Mutating a minibinder against archease

The target is archease from Thermodesulfobacteriota, possibly a single domain of it.

Target sequence: MKRKKEKVFYFQPSFLLFPYIMRIGFVKNLITIKNCNMLKLGGLNMMKFEAFEHGADIGIRGYGKTLSEAFSNILKALVTLLVEKIDWKEINLREKHSIKVEAEFLDELLVIFINKVLSLFYLEKVLFFEFKGEIEEKNGKYILKGELLGENYSHEKFGYGVEVKGATFTMAEVKKEKDLWVAQCVVDV

Starting minibinder sequence: EKIRYTLDIRPQPYRGLDQEKGKFVPRYRIFLDLSSEEQPEPETFLFSAPEEDVEKVVEEILKAVQ

Predicted complex (target, then binder):
């Protein structure tokens, strides 16, 4: 019944000065848009993690369509601080470590999780890049259980990054915005 | 059959870590929220681009939806 709409909205003249929202209406077959999404929008790969500035310290953030994915991807952000260089195509995920942690709140759970991973790195010299497992709410607590996947640290392969003394509650947050989970905190360097 | 979509493109400037340089450099997060009359809850995609590439990345996104 309703006709397609050709023109949607405006944006400010400069992306460099302010964030903008640009809204676009378009008409496509469902199959065509699904194929485009499967082949990447504009040839881009989805961002999974990042590091950000926070004074003299550094924040880390992981993204995922699930809570477990966000926790897995924040580990990749952490590793980018711990080592000098990463060739992501040459990572060999042969090391596996069981992990179980629990907390009353998700931000606490995240901080405990990252501090456990840091402890394993410094004590056992294993870089963990991924988490595979479940995060469940049970009896008023969150329980994270599964495996950390990683590779033995090698100075020749990875070099030295910065010392990460620990995860803190500064900007610690785990939330879902729309369909995207975000896990973040500031680590003390 | 043709479906009417809405795409919100939300660029957000930030300073991102360049691991090789050990420095934070100017970048943009680019949030894409895709919805339709049949799926009004948006599906979100997140991309990052160097500051100097933002216009090119937005142009590629526009091509992908045309």
């Amino acid at each position: 019944m309703k006709r397609k709409k050709e023109k949607v909205f405006y944006f400010q003249p400069s992306f460099l000065l302010f964030p903008y929202i640009m809204r676009i209406g378009f008409v496509k077959n469902l199959i065509t848009i699904k194929n485009c999404n499967m082949l990447k929008l504009g040839g881009l790969n989805m961002m999974k993690f990042e590091a950000f500035e926070h004074g003299a310290d550094i924040g880390i953030r992981g993204y995922g369509k699930t809570l477990s994915e966000a926790f897995s991807n924040i580990l990749k952000a952490l590793v980018t601080l711990l080592v000098e260089k990463i060739d992501w195509k040459e990572i060999n995920l042969r090391e596996k470590h069981s992990i179980k942690v629990e907390a009353e709140f998700l931000d606490e759970l995240l901080v405990i999780f990252i501090n456990k991973v840091l402890s394993l790195f410094y004590l056992e010299k294993v870089l963990f890049f991924e988490f595979k497992g479940e995060i469940e709410e049970k009896n008023g607590k969150y329980i994270l259980k599964g495996e950390l996947l990683g590779e033995n640290y090698s100075h020749e392969k990875f070099g030295y990054g910065v010392e990460v003394k620990g995860a803190t509650f500064t900007m610690a947050e785990v939330k879902k915005e729309k369909d995207l989970w975000v896990a973040q905190c500031v680590v003390d360097v | 059959e043709k479906i009417r979509y809405t795409l919100d493109i939300r660029p957000q400037p930030y300073r991102g870590l360049d691991q090789e340089k050990g420095k934070f450099v100017p970048r943009y997060r680019i949030f894409l929220d895709l919805s339709s009359e049949e799926q009004p809850e948006p599906e979100t995609f997140l991309f990052s681009a160097p500051e100097e590439d933002v216009e090119k990345v937005v142009e590629e996104i526009l091509k992908a939806v045309q």

All structures and effects on binding here come from computational prediction, not measurement.

1. Problem: What follows from L46V in the binder's third strand and E55R in its helix? Solution: The pair is predicted to be tolerated, and the starting design remains the running best. Like leucine, Val46 makes a backbone hydrogen bond with target Met47 and rests against Met47 and Tyr63; it also reaches target Leu180. A smaller hydrophobic side chain apparently suffices here. Binder position 55 has no lasting contact with either charge.

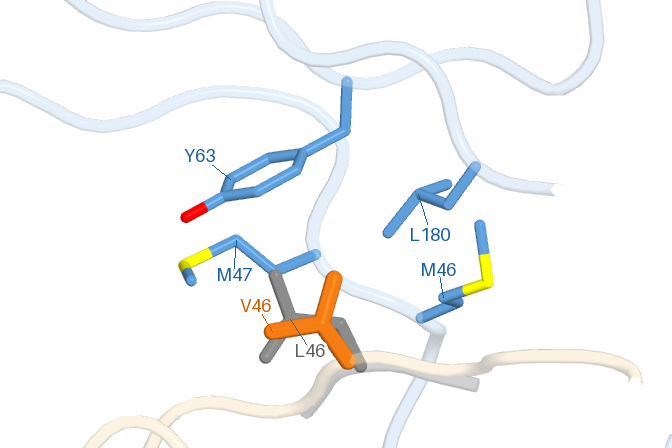
L46V beside target Met46, Met47, Tyr63 and Leu180, with the old side chain gray, the new one orange and target residues blue. These views use one predicted model apiece and draw its polar contacts as dashes; the discussion ignores those that don't recur across predictions.

2. Problem: How does the binder fare with Y14F and R15N in the first strand and L62M in the helix? Solution: Predicted binding is weaker, so the mutations are dropped. Binder Asn15 hydrogen-bonds to target Glu53, where arginine offered packing and a salt bridge. Binder residue 14 moves from target Met47 to Glu50, while residue 62 stays against target Ile24. The lost charge pair is a plausible cause, though it is not tested alone.

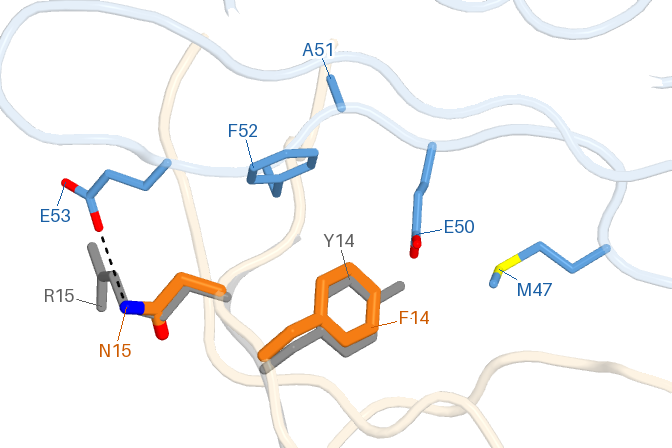
R15N and Y14F near target Met47, Glu50 and Glu53.

3. Problem: L17M and L46F alter the first and third strands, and V65N the helix. What is the effect? Solution: Together they are predicted to be severely damaging. In the running best, binder Leu17 touches target Ala51, Leu46 meets target Met47 and Tyr63, and Val65 meets target Phe26. The variant cannot be placed reliably on the target, so its contacts offer no explanation.

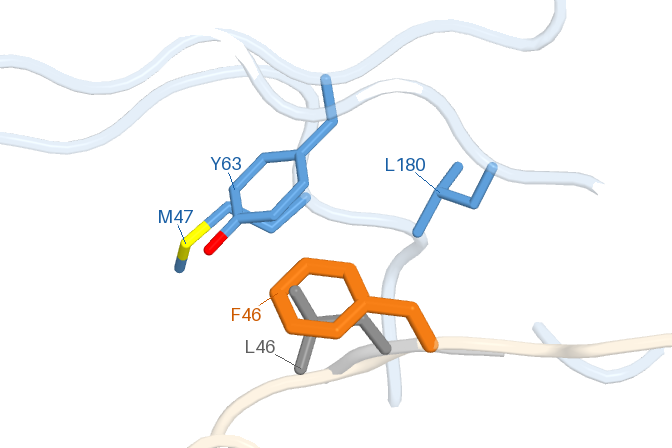
L46F with target Met47, Tyr63 and Leu180.

4. Problem: What happens when L46V is paired with E1Q at the binder's N-terminus? Solution: Predicted binding is about the same, and neither mutation is kept. Binder residue 1 only grazes target Lys28, Asn29 and Leu30, charged or not. Val46 preserves the backbone bond to target Met47 and the packing against Met47 and Tyr63, again suggesting that valine can stand in for leucine.

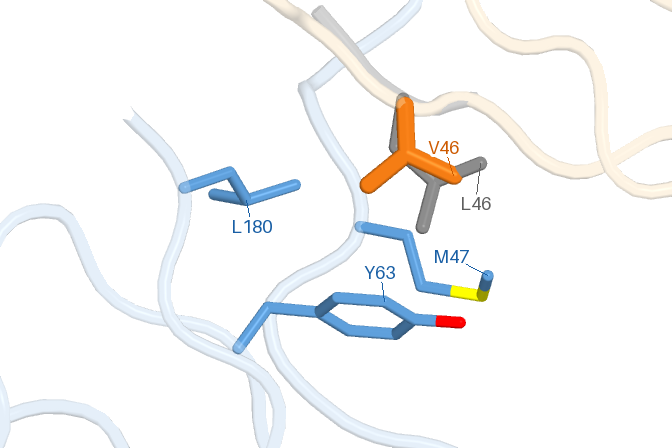
L46V alongside target Met47, Tyr63 and Leu180.

5. Problem: Consider K2E and Q19P in loops, with F45E in the third strand. How does the interface respond? Solution: The modelled interface deteriorates sharply. No dependable pose emerges. Binder Lys2 had touched target Val27, and Gln19 had hydrogen-bonded to the backbone of target Thr80 and Val83, while Phe45 had no stable partner. Proline cannot donate those hydrogen bonds, which may account for part of the loss.

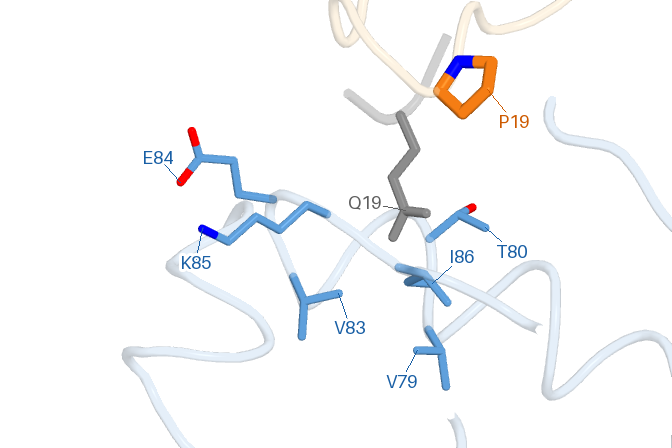
Q19P near target Thr80, Val83, Glu84 and Ile86.

6. Problem: What if K2E and Q19P come with the first-strand mutation L17Y? Solution: This combination is predicted to impair binding. Binder Pro19 touches target Thr80 and Glu84 but lacks glutamine's hydrogen bonds, while Tyr17 extends beyond target Ala51 to Thr80 and Leu81. The binder shifts, moving its residue 2 from target Val27 to Thr32 and Lys34 and losing backbone bonds to target Phe26 and Lys28. The added packing seems not to make up for the missing bonds.

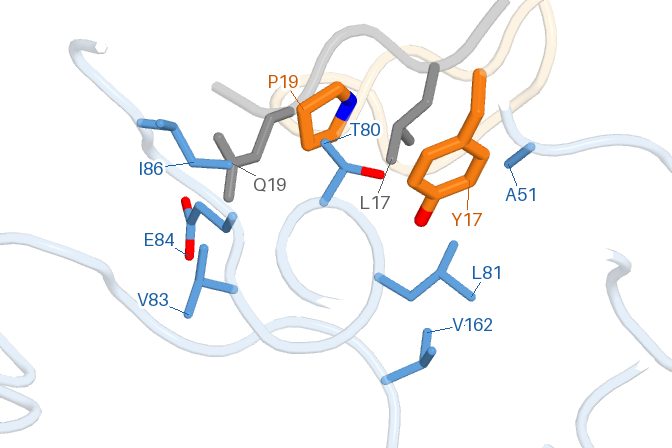
Q19P and L17Y among target Ala51, Thr80, Leu81 and Glu84.

7. Problem: How do F45W in the third strand and E60K in the helix affect the design? Solution: The modelled interface improves, and this becomes the running best. Binder Phe45 had no consistent contact, but Trp45 lies against target Met38, Leu41 and Met46, a hydrophobic patch that plausibly suits the larger ring. Binder Lys60 meets target Leu44, whereas glutamate only brushed Gly42. As the pose shifts, binder Asp33 gains a salt bridge to target Lys178, and some N-terminal contacts disappear.

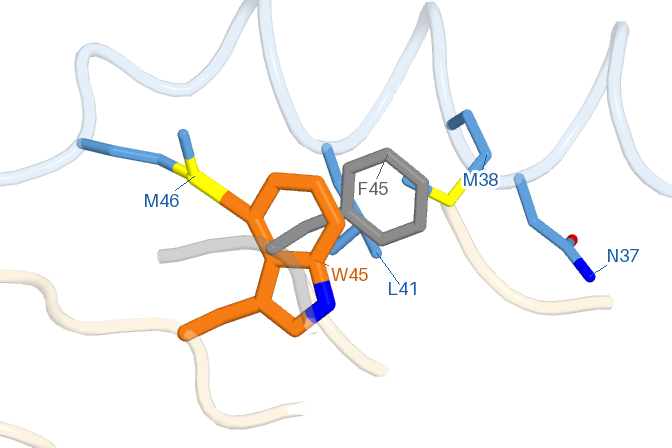
F45W with target Asn37, Met38, Leu41 and Met46.

8. Problem: I3T and R4T change the N-terminal loop, and K60E restores the helix's glutamate. What results? Solution: The set is predicted to be tolerated, leaving the running best unchanged. In a shifted pose, binder Thr4 touches target Thr32, whereas Arg4 sat by the like-charged target Arg23. Binder residue 3 remains marginal, and Glu60 only skims target Leu44. This hints that Trp45 matters more than Lys60 in design 7, although the threonines could mask a loss.

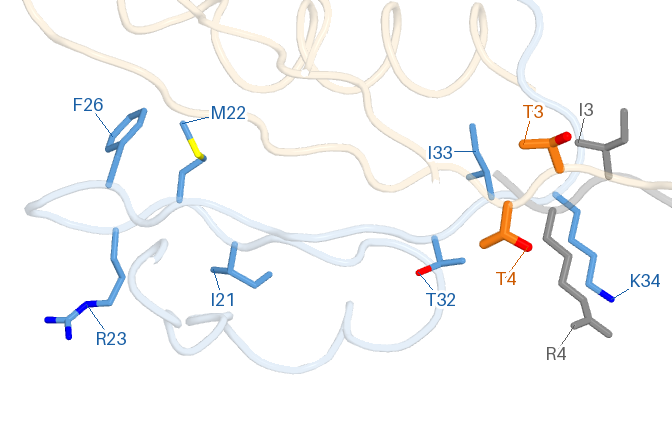
R4T and I3T near target Arg23, Phe26, Thr32 and Ile33.

9. Problem: What comes of L17Q and R29F in the first and second strands, plus E55K in the helix? Solution: Predicted binding is much weaker. Beforehand, binder Leu17 touched target Ala51, Glu55 touched target Phe11, and Arg29 formed a salt bridge with target Glu50 close to Arg61. Phenylalanine cannot keep that bridge, but with no reliable placement of the variant, the cause stays uncertain.

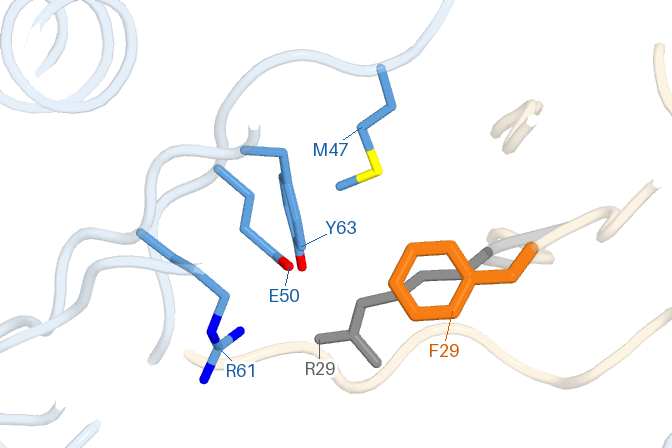
R29F overlaid on the earlier design's pose, with target Met47, Glu50, Arg61 and Tyr63.

10. Problem: Suppose E1Q and L46V are joined by L7F in the first strand. How does the design compare? Solution: The trio is predicted to be advantageous and is carried forward. Binder Val46 keeps leucine's contacts and adds target Met46. Binder residue 7 trades a faint touch on target Met22 for faint ones on Gly25 and Phe26, and Gln1 has no regular partner. The pose adjusts, giving binder Leu17 a backbone bond with target Ala51 and bringing binder Phe24 against target Ile58. This repositioning may be the benefit; design 4 had a different background, so it does not isolate L7F.

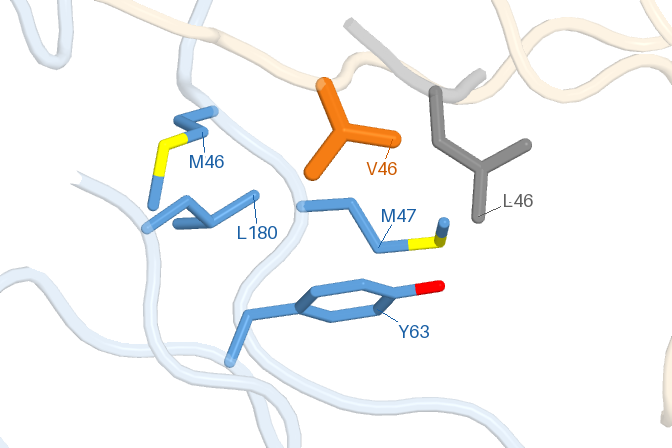
L46V amid target Met46, Met47, Tyr63 and Leu180.

11. Problem: What is the effect of P26D in the second strand with the third-strand reversions W45F and V46L? Solution: They are predicted to impair binding greatly. Binder Trp45 lies against target Leu39, Met46 and Lys65 in the running best, whereas Phe45 meets target Met38, Leu41 and Met46. Binder Leu46 loses target Met46, and the shift removes the bond to target Ala51 and the packing on Ile58. The reversions may unseat the sheet, but P26D, despite making no lasting contact, could also change its shape.

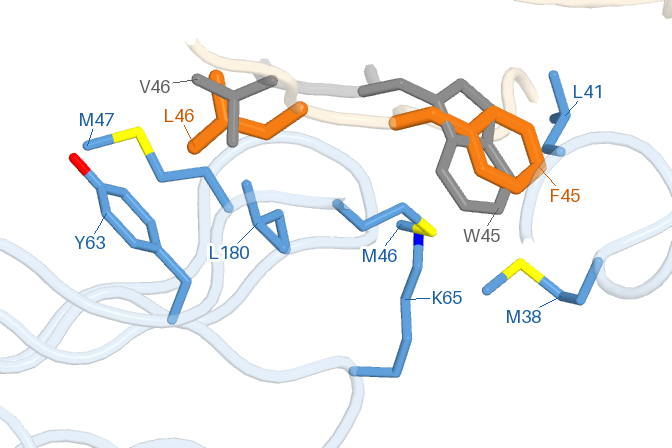
W45F and V46L with target Met38, Leu41, Met46, Tyr63 and Lys65.

12. Problem: How does the design respond to G16R in the first strand, E41L in a loop and K60R in the helix? Solution: The modelled interface deteriorates. Binder Leu41 gives up glutamate's salt bridge with target Lys176 and its contact with Asp179. Binder Arg60 keeps target Leu44 and bonds to the backbone of Gly42, while binder Arg16 hardly engages. In the shifted pose, binder Arg29 also loses its bridge to target Glu50. The lost charge pairs probably outweigh the new hydrogen bonds.

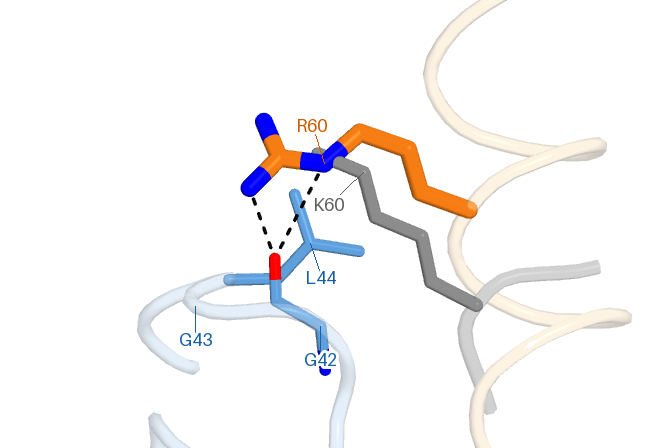
K60R beside target Gly42, Gly43 and Leu44.

13. Problem: The loop mutation Q19P is combined with Y28H and R29L in the second strand. What follows? Solution: The set is predicted to be highly damaging. Binder Pro19 loses glutamine's hold on target Thr80, Val83 and Glu84. Binder Leu29 still touches target Glu50 but cannot pair with its charge, and binder residue 28 has no settled contact before or after. Removing polar anchors at both sites is the likely cost, even though the repulsion from target Arg61 goes too.

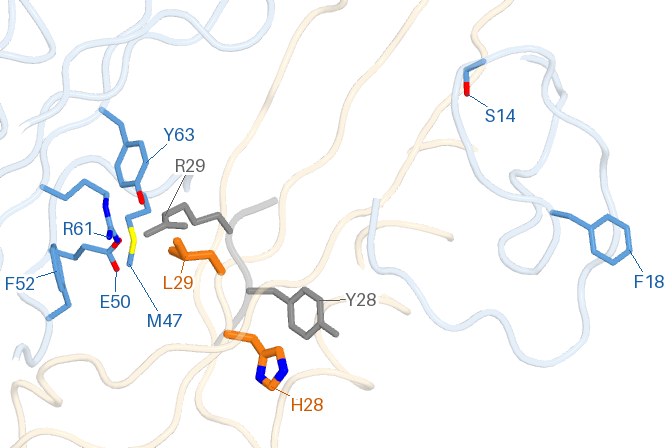
R29L and Y28H near target Met47, Glu50, Phe52 and Arg61.

14. Problem: What do R4E in the N-terminal loop and V54A and E55R in the helix do? Solution: Predicted binding is stronger, making this the running best. Direct contacts explain little: binder residue 4 loses a glancing touch on target Asn29, Ala54 has no stable partner, and Arg55 just brushes target Leu17. Elsewhere, binder Tyr14 settles against target Glu50 and Phe52, so the gain may be indirect.

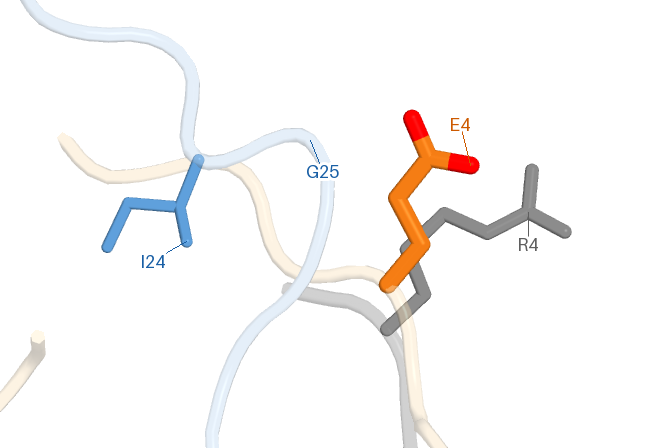
R4E near target Ile24 and Gly25, with the old binder overlaid on the new pose.

15. Problem: E41R and E43K reverse charges in a loop and the adjoining third strand. How does the binder fare? Solution: The pair is predicted to impair binding. Binder Arg41 loses the salt bridge to target Lys176 and the contact with Asp179. Binder Lys43 still touches target Asp179, without glutamate's repulsion, and the pose shifts. As in design 12, giving up the binder's Glu41 appears costly, though neither design changes it alone.

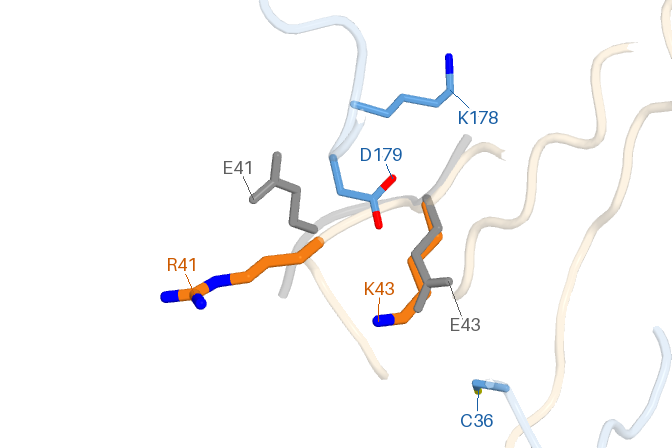
E43K and E41R near target Lys178 and Asp179, with the old binder overlaid on the new pose.

16. Problem: What happens with F7Q in the first strand, Q19M in a loop and A54G in the helix? Solution: Predicted binding is far weaker, and the running best stands. The binder adopts a different pose, in which its Met19 only grazes target Val27, instead of bonding to Thr80 and Val83. Binder Gln7 loses a faint contact with target Ile24, and Gly54 makes no lasting one. Methionine's lack of an amide may be responsible, and glycine could also loosen the helix.

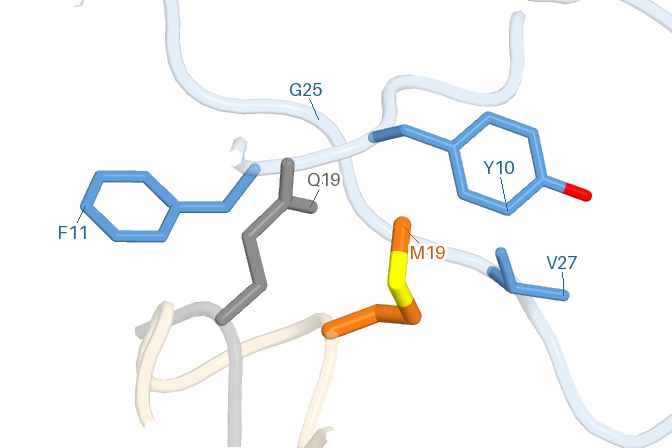
Q19M with target Tyr10, Phe11, Gly25 and Val27, the old binder overlaid on the new pose.

The overall best is design 14, carrying E1Q, R4E, L7F, F45W, L46V, V54A, E55R and E60K. Its predicted binding is much stronger than that of the starting design, and its interface is modelled with confidence.

Final sequence: QKIEYTFDIRPQPYRGLDQEKGKFVPRYRIFLDLSSEEQPEPETWVFSAPEEDARKVVEKILKAVQ

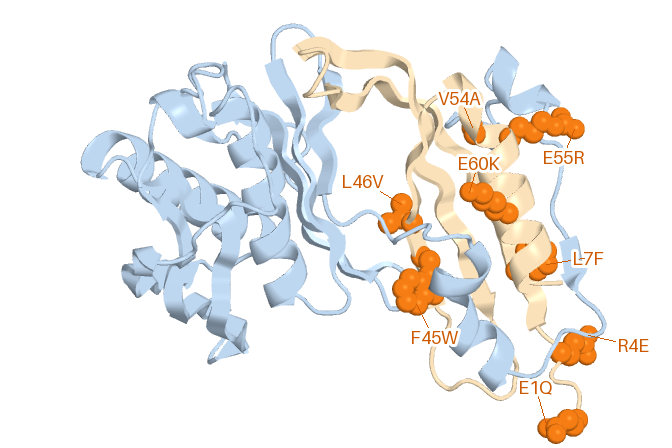
The whole final complex, with the target pale blue, the binder pale orange and side chains that differ from the start as orange spheres.

The predictions favor a binder whose third strand pairs with the backbone of target Met47 and covers the surrounding hydrophobic surface. That means tryptophan at 45 against target Met38, Met46 and Lys65, a modest aliphatic residue such as valine at 46 against target Met47, Tyr63 and Leu180, and phenylalanine at 47 against target Leu41 and Leu44. Small or aliphatic helix residues at 57, 61 and 64 share those target leucines. On the first strand, binder Arg15 and Leu17 make backbone bonds with target Glu53 and Ala51, while the binder's aromatic Tyr14 and Phe24 meet target Phe52.

They also favor keeping the binder's polar anchors: Gln19 for the backbone of target Thr80 and Val83, Arg15 for target Glu53, Arg29 for target Glu50, and Glu41 for target Lys176. Every design that replaces one of these has weaker predicted binding, though always alongside other mutations. On this evidence, avoid proline or methionine at binder position 19, loss of the matching charge at 15, 29 or 41, and an acidic or smaller side chain in place of Trp45.